# A nanobody against the antitoxin HigA

Target, HigA protein (antitoxin to HigB) from Burkholderiales: MTRMHNPPHPGEVLREYLGDVTVTDAAIRLGVGRVTLQRIVTGAAGISSDMAYRLGAAFGTSPELWAGMQLQYDLHQAGKIKRPKIERIAA

Starting nanobody, numbered sequentially along the chain: QVQLQESGGGLVQPGGSLRLSCAASGFDDDYWWLSWVRQAPGEGREWVSTIFGPGGPTYYADSVEGRFTIARDNVKNTLYLLMDSLKSDDTAVYYCARVYSGPSGSLKLYWGQGTQVTVSS

In silico complex, binder last:
Amino acid sequence: MTRMHNPPHPGEVLREYLGDVTVTDAAIRLGVGRVTLQRIVTGAAGISSDMAYRLGAAFGTSPELWAGMQLQYDLHQAGKIKRPKIERIAA
Amino acid sequence: QVQLQESGGGLVQPGGSLRLSCAASGFDDDYWWLSWVRQAPGEGREWVSTIFGPGGPTYYADSVEGRFTIARDNVKNTLYLLMDSLKSDDTAVYYCARVYSGPSGSLKLYWGQGTQVTVSS
Repeated sequence: MTRMHNPPHPGEVLREYLGDVTVTDAAIRLGVGRVTLQRIVTGAAGISSDMAYRLGAAFGTSPELWAGMQLQYDLHQAGKIKRPKIERIAA
Repeated sequence: QVQLQESGGGLVQPGGSLRLSCAASGFDDDYWWLSWVRQAPGEGREWVSTIFGPGGPTYYADSVEGRFTIARDNVKNTLYLLMDSLKSDDTAVYYCARVYSGPSGSLKLYWGQGTQVTVSS
């Protein structure tokens, strides 16, 4: 039951960083629909590049902060998938 | 038990420098988003900086970019914030923080008790 092997979904991190700000108020400030943001904070949708720019503006960060969280999560999830043996291509 | 303990705060003149430290213990994962957050008297929390995992990448609030540097020492399990060119607006209690779900499975924001930074002439 631990998350120690898995990075959290970046939307769950966003929910924690919002603190007392409601999803409704945050959605207004971000210029998106409440349902769009609700899906992100519950982990049902990822942070798009567009959302990364919006969140960067809202929190005074680069968009790379938010996109980087999503990348870390996506790579971890992708690492769970079994793949065939991949031979090196480089000389 | 998880614990975060900040140190290194103090009184400094405008333009001065400080290094804050955060000792972390009891966390049993290698994937963590380590952050500095500050709170001035009567203000809400303000995110300062984040580092992903051992060696980056790093991110900064616009208000501190170019002046502050976040770093971690994975051997000592310690997070640092190197603050240069300090201004009076940087006066705050500085907390290190992370999100962690531990054995309970509930994702929670953890932070320490804070260390006071005061920038005054």

All structures and binding effects described here were predicted by computation, and none was measured.

## W33T/F52I/S101W/L109K

The variant W33T/F52I/S101W/L109K was predicted to bind worse than the starting nanobody, which remained the parent sequence. It removed aromatic rings from CDR1 and CDR2, while adding an indole and a positive charge to CDR3. Neither molecule could be placed reliably on HigA, so no contact accounted for the decline.

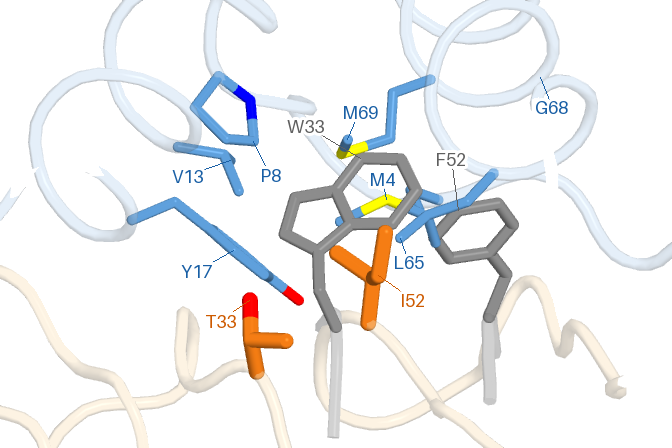
F52I and W33T, with old side chains in gray, new ones in orange, and target residues including Met4, Tyr17 and Met69 in blue. The close-ups each come from a single predicted structure, whose polar contacts are dashed; some don't hold up in repeat predictions, and the text doesn't count them.

## D28V/Y59I/G102Q

With D28V/Y59I/G102Q, the nanobody was predicted to bind worse, and the mutations were dropped. CDR1 lost a carboxylate, CDR2 exchanged a phenol for a branched hydrocarbon, and CDR3 gave up a flexible glycine. The binding geometry remained uncertain, leaving the cause open.

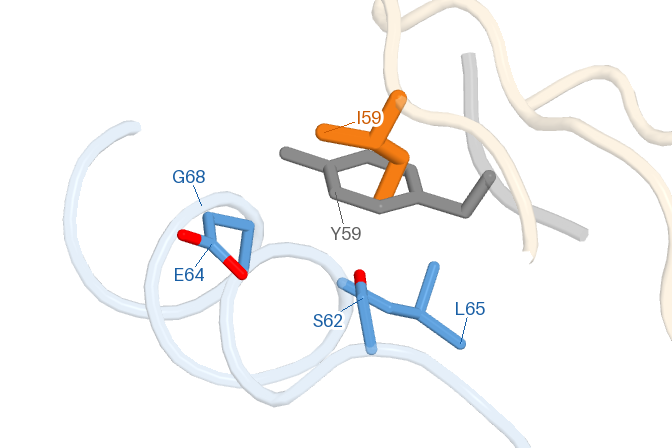
Y59I with target residues Ser62, Glu64, Leu65 and Gly68.

## Y100V

The single mutation Y100V was predicted to bind worse and was not kept. In this background a small, β-branched side chain was a poorer choice than tyrosine at this CDR3 position, although there was no dependable model of the complex to show why.

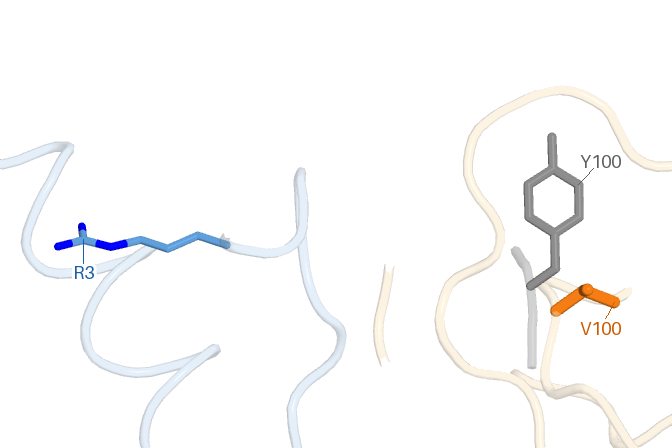
Y100V with target residue Arg3.

## D30V/S35Y/T50W

D30V/S35Y/T50W was predicted to bind worse than the parent sequence. It removed a negative charge from CDR1 and replaced small hydroxyl-bearing residues in CDR1 and CDR2 with large aromatics. The added nonpolar surface did not establish a clear orientation on HigA.

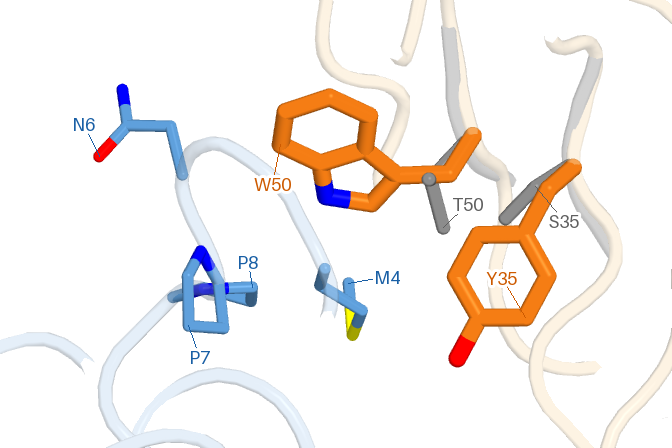
T50W and S35Y with target Met4, Asn6, Pro7 and Pro8, the old binder superimposed on the new pose.

## D29F/D30E/F52Y/V99I

The variant carrying D29F/D30E/F52Y/V99I was predicted to bind worse and was set aside. Its most drastic mutation turned Asp29 in CDR1 into phenylalanine, while the others added only a methylene or a hydroxyl. With the complex still ill defined, the loss could not be assigned to any one of them.

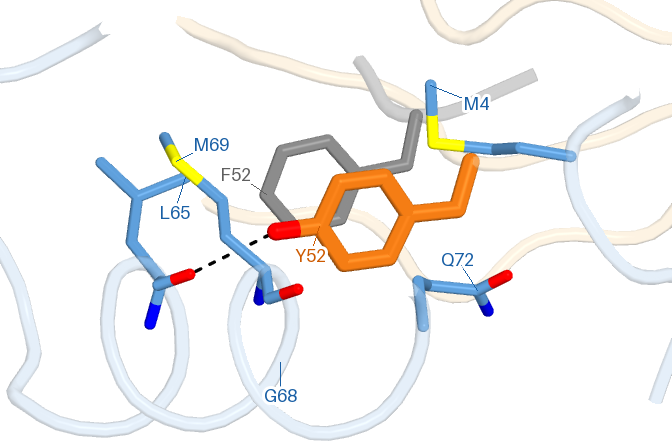
F52Y with target residues including Met4, Leu65, Met69 and Gln72.

## L107H

L107H was predicted to bind about as well as the parent sequence, which was retained. A polar imidazole replaced an aliphatic side chain in CDR3. Because neither version had a trustworthy placement, the tie revealed little about what this position would need within an interface.

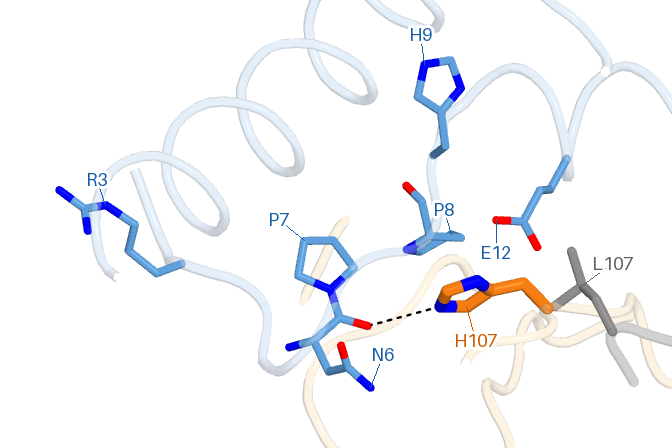
L107H with target residues including Pro8, His9 and Glu12.

## W33L/P57N/S101R

The combination W33L/P57N/S101R was predicted to bind better and became the parent sequence. A defined complex now emerged. Leu33 in CDR1 lay against target Met69, Asn57 in CDR2 grazed target Met1, and Arg101 in CDR3 formed a salt bridge with target Glu12.

Arginine offered reach and charge that serine lacked, and leucine may have fitted the nonpolar surface more easily than a broad indole. Replacing proline also freed the CDR2 backbone. Any of these could have helped, since the mutations arrived together.

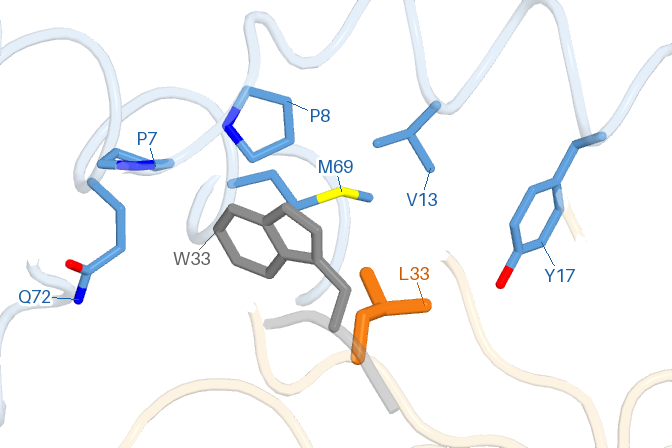
W33L with target residues including Val13, Tyr17 and Met69.

## F52Y

On its own, F52Y was predicted to bind better, and it was carried forward. Phe52 in CDR2 had rested against target Met4, Leu65, Gly68, Met69 and Gln72. Tyrosine kept all but Gly68, and the nanobody's framework Trp47 gained packing against target Phe59.

A phenol plausibly suited this border between nonpolar methionines and a polar glutamine, although no hydrogen bond to its hydroxyl appeared. The same mutation had been part of a poorer variant earlier, where its companions or the different background may have hidden the benefit.

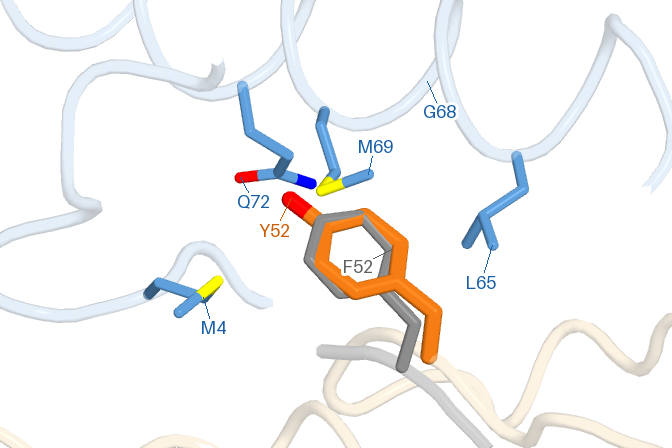
F52Y with target Met4, Leu65, Gly68, Met69 and Gln72.

## D30G/Y59F/L107Q/K108P

D30G/Y59F/L107Q/K108P was predicted to bind far worse and was discarded. In the parent sequence, Asp30 in CDR1 hydrogen-bonded to the backbone of target His5, and Tyr59 in CDR2 lay against target Glu64 and Leu65. In CDR3, Leu107 covered target Pro8, Glu12 and Val13, while Lys108 brushed target Glu16.

The variant had no reliable binding geometry. Possible causes included the loss of the Asp30 side chain, a polar glutamine on a partly nonpolar patch, and a proline restricting CDR3.

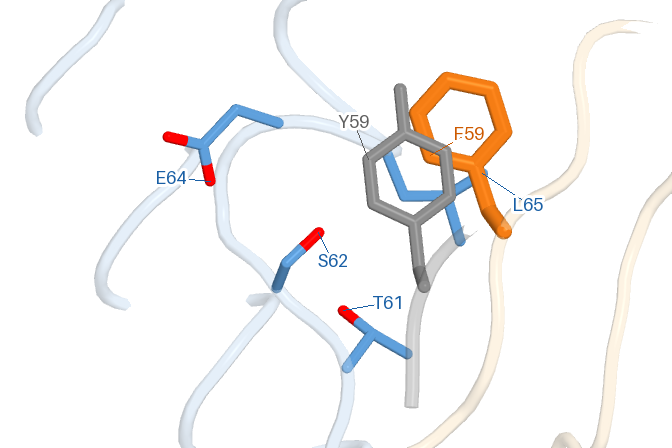
Y59F with target Thr61, Ser62, Glu64 and Leu65.

## W32I/V99I/Y100V/K108R

With W32I/V99I/Y100V/K108R, the nanobody was predicted to bind far better, and all four mutations entered the parent sequence. In CDR1, Trp32 had contacted target Met4, whereas Ile32 reached Pro8 as well. In CDR3, Val99 had only skimmed target Val13, whereas the longer Ile99 settled against target Glu16 and Tyr17. Position 100 made no persistent contact before or after, and Arg108, like lysine, stayed at the fringe of target Glu16.

The wider interface shifted too. Binder Leu33 gained packing on target Tyr17, Asn57 hydrogen-bonded to the backbone of target Thr2, and Trp47 formed a backbone-to-backbone hydrogen bond with target Phe59. In exchange, binder Tyr52 lost its packing on target Leu65, Pro54 its packing on target Thr2, and Arg101 its salt bridge. A closer fit of the isoleucines was a reasonable explanation for the gain, but no mutation was isolated in this background.

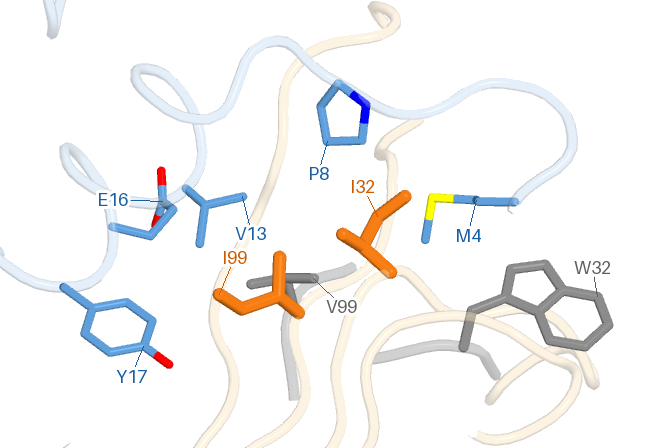
W32I and V99I with target Met4, Pro8, Val13, Glu16 and Tyr17, the old binder superimposed on the new pose.

## T50W

T50W was predicted to bind far worse, so threonine stayed. Thr50 in CDR2 had contacted target Leu65. Tryptophan kept that contact, reached target Thr61 and hydrogen-bonded to target Tyr17. However, binder Trp47 lost its backbone bond to target Phe59 and its packing on Thr61, and binder Ile99 no longer packed against target Glu16. The indole apparently made its local gains by displacing more valuable interactions.

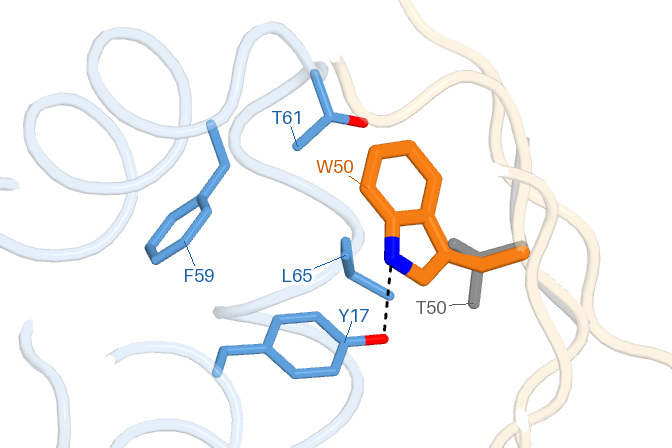
T50W with target Tyr17, Phe59, Thr61 and Leu65.

## I32R

The I32R variant was predicted to bind far worse and was not retained. Where isoleucine had fitted against target Met4 and Pro8, arginine scarcely reached Met4. Binder Tyr31 took over that patch and Pro54 returned to target Thr2, but the hydrogen bonds from binder Trp47 and Asn57 disappeared, as did Ile99's packing on target Glu16. A long, charged side chain probably matched this nonpolar spot poorly and shifted the nanobody.

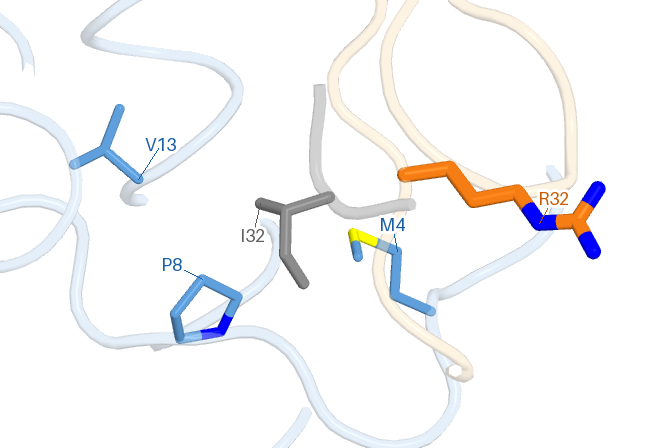
I32R with target Met4, Pro8 and Val13.

## Y31W/S35F/T50I/G55Q

Y31W/S35F/T50I/G55Q was predicted to bind far worse, leaving the parent sequence unchanged. In CDR1, Trp31 made no lasting contact, like tyrosine before it, while Phe35 pressed on target Tyr17, which serine had only grazed. In CDR2, Ile50 stayed on target Leu65, Gln55 engaged target Thr2 more fully than glycine had, and Pro54 packed against target Met4.

Meanwhile, binder Leu33 lost target Tyr17, and binder Trp47 and Asn57 lost their hydrogen bonds to the target backbone. The combined bulk may have crowded out the earlier fit.

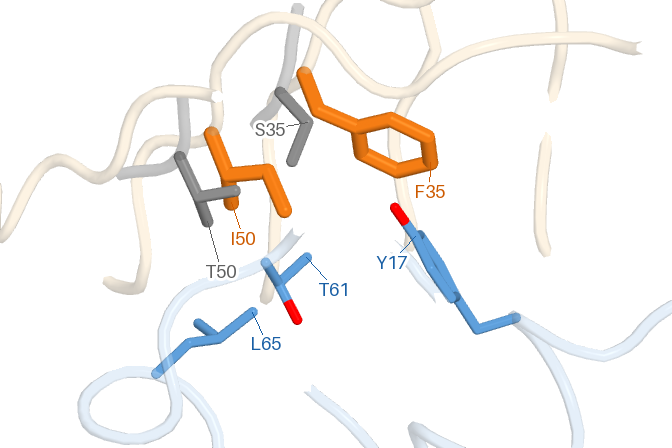
T50I and S35F with target Tyr17, Thr61 and Leu65.

## Y52P/G53I/R101T

The nanobody bearing Y52P/G53I/R101T was predicted to bind far worse and was dropped. It lacked the CDR2 ring that had covered target Met4, Met69 and Gln72, the glycine lying just beside Met4, and the CDR3 arginine that now hydrogen-bonded to the backbone of target Asn6. No convincing complex remained. Besides removing contacts, proline followed by isoleucine could have distorted CDR2.

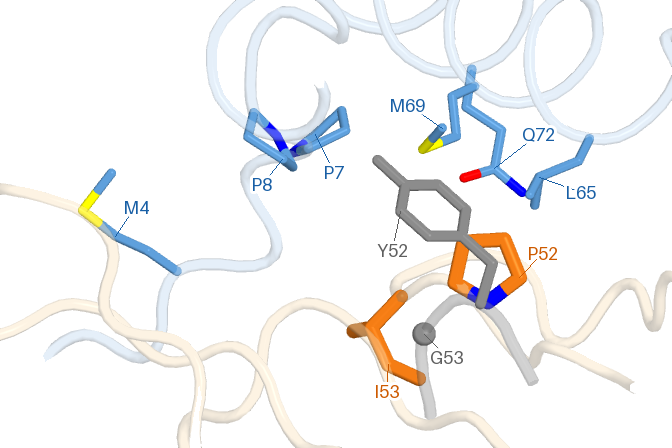
Y52P and G53I with target residues including Met4, Met69 and Gln72.

## R101I

R101I alone was predicted to bind far worse than the parent sequence. The hydrogen bond to target Asn6 gave way to a glancing contact with target Met4. Binder Pro54 gained packing on target Met4 and Pro7, but Trp47 shifted onto target Gly60, losing Tyr17 and both its packing and its backbone bond with Phe59. An isoleucine side chain cannot donate a hydrogen bond, and losing that anchor seemingly affected even the framework.

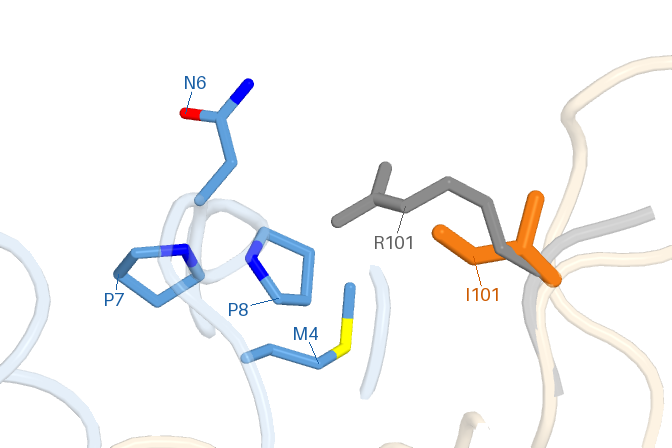
R101I with target Met4, Asn6, Pro7 and Pro8.

## R101G

The mutation R101G was predicted to bind far worse, and arginine was kept. Glycine made no stable contact in place of the bond to target Asn6, and binder Trp47 again traded target Tyr17 and Phe59 for Gly60. Since a branched side chain and an absent one had similar effects, the likely cause was the loss of arginine's long, polar reach.

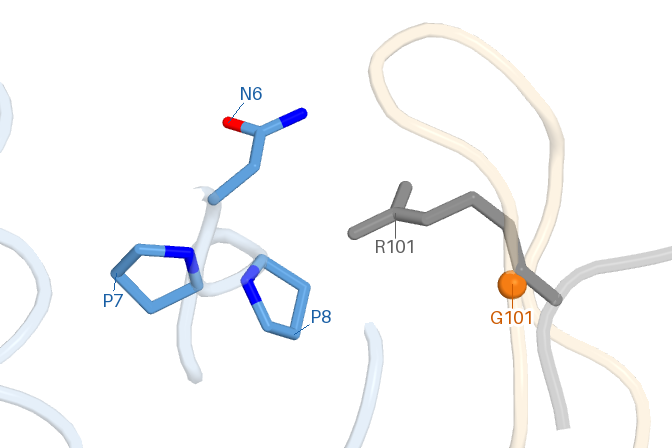
R101G with target Asn6, Pro7 and Pro8.

## G55N/Y59I/R108Y

G55N/Y59I/R108Y was predicted to bind far worse and was not carried forward. Binder Gly55 and Arg108 had made only marginal contacts with target Thr2 and Glu16, respectively, whereas Tyr59 had lain across target Glu64 and Leu65. Loss of that flat ring was a plausible cause, but the variant could not be positioned reliably, and the other mutations may have contributed.

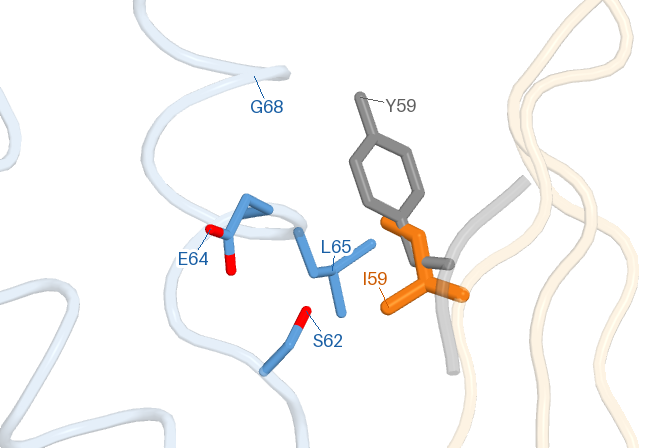
Y59I with target Ser62, Glu64, Leu65 and Gly68.

## P54N/G55T/Y59I/L107Y

With P54N/G55T/Y59I/L107Y, the nanobody was predicted to bind far worse than the parent sequence, and its orientation became uncertain. Binder Pro54 and Gly55 had only brushed the target's N-terminal segment, but may have shaped the CDR2 turn. The Tyr59 ring was again removed, and a larger tyrosine replaced the leucine on target Pro8, Glu12 and Val13. These effects could not be separated.

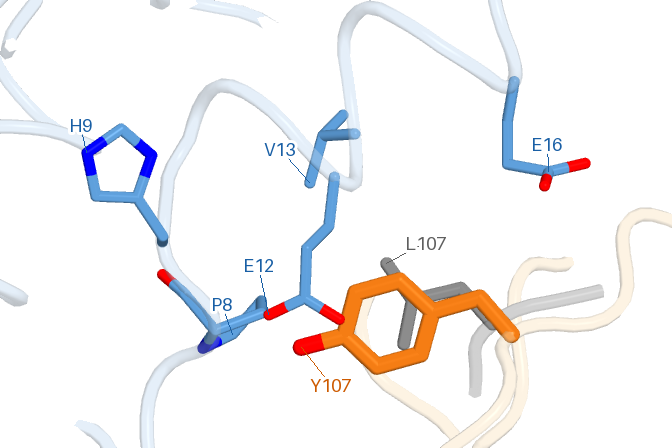
L107Y with target Pro8, His9, Glu12, Val13 and Glu16, the variant superimposed on the earlier design's pose.

## L33F/S35G/G53R/N57S

The variant L33F/S35G/G53R/N57S was predicted to bind far worse and was set aside. In CDR1, Phe33 added target Val13 and Leu65 to leucine's contact with Tyr17, while Gly35 lost serine's light touch on that tyrosine. In CDR2, Arg53 lay more fully against target Met4 than glycine had, but the shorter Ser57 kept neither the hydrogen bond nor the packing with target Thr2.

Binder Trp47, Tyr52 and Ile99 also lost their packing on target Phe59, Met4 and Tyr17, respectively. The enlarged side chains may have competed for surfaces that were already well occupied.

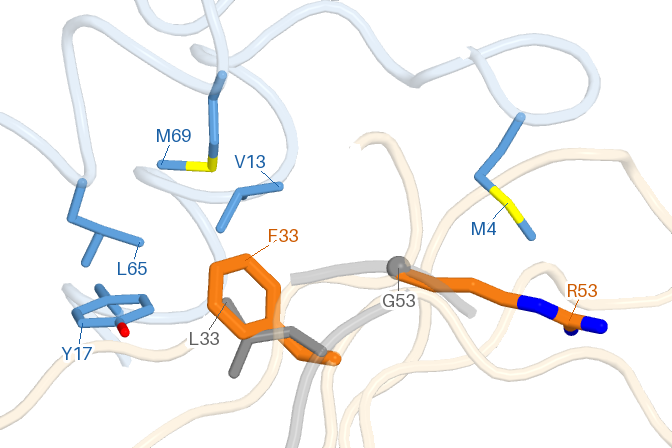
L33F and G53R with target Met4, Val13, Tyr17, Leu65 and Met69.

## The resulting nanobody and its interface

The best design combined W33L/P57N/S101R, F52Y and W32I/V99I/Y100V/K108R. It was predicted to bind far better than the starting nanobody, with a confidently modelled interface.

Final sequence: QVQLQESGGGLVQPGGSLRLSCAASGFDDDYILLSWVRQAPGEGREWVSTIYGPGGNTYYADSVEGRFTIARDNVKNTLYLLMDSLKSDDTAVYYCARIVRGPSGSLRLYWGQGTQVTVSS

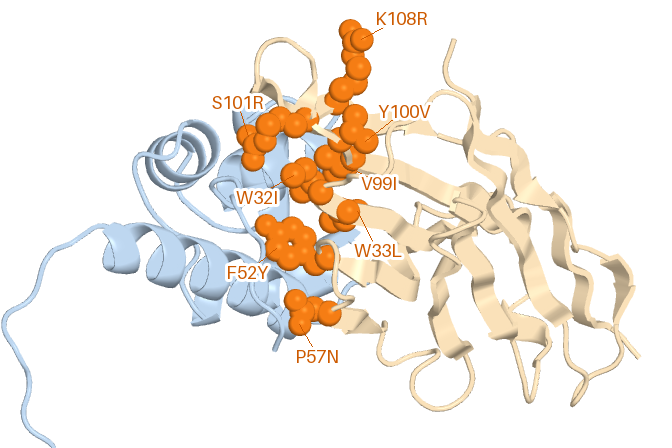
The whole final complex, with HigA in pale blue, the nanobody in pale orange, and side chains that differ from the start as orange spheres.

The predictions favored medium-sized aliphatic side chains on much of this HigA surface: binder Ile32 on target Met4 and Pro8, Leu33 on target Tyr17, Ile99 on target Glu16 and Tyr17, and Leu107 on target Pro8, Glu12 and Val13. Aromatic rings covered other patches, with binder Tyr52, preferred to phenylalanine, on target Met4, Met69 and Gln72, and binder Tyr59 on target Glu64 and Leu65. From the framework, Trp47 lay against target Tyr17, Phe59 and Thr61, and Glu46 against target Gly60.

The favored polar contacts involved backbone atoms. Binder Arg101, Asn57 and Trp47 bonded to the main chain of target Asn6, Thr2 and Phe59, respectively, and the backbone of binder Leu109 bonded to target Glu16. The evidence was firmest at binder positions 32, 50, 52 and 101, which were mutated singly within a defined complex.

The predictions disfavored arginine at position 32, tryptophan in place of the small Thr50, and isoleucine or glycine in place of Arg101. More broadly, they disfavored added bulk that won local contacts at the expense of the existing fit, especially that between the nanobody's Trp47 and the target's Phe59.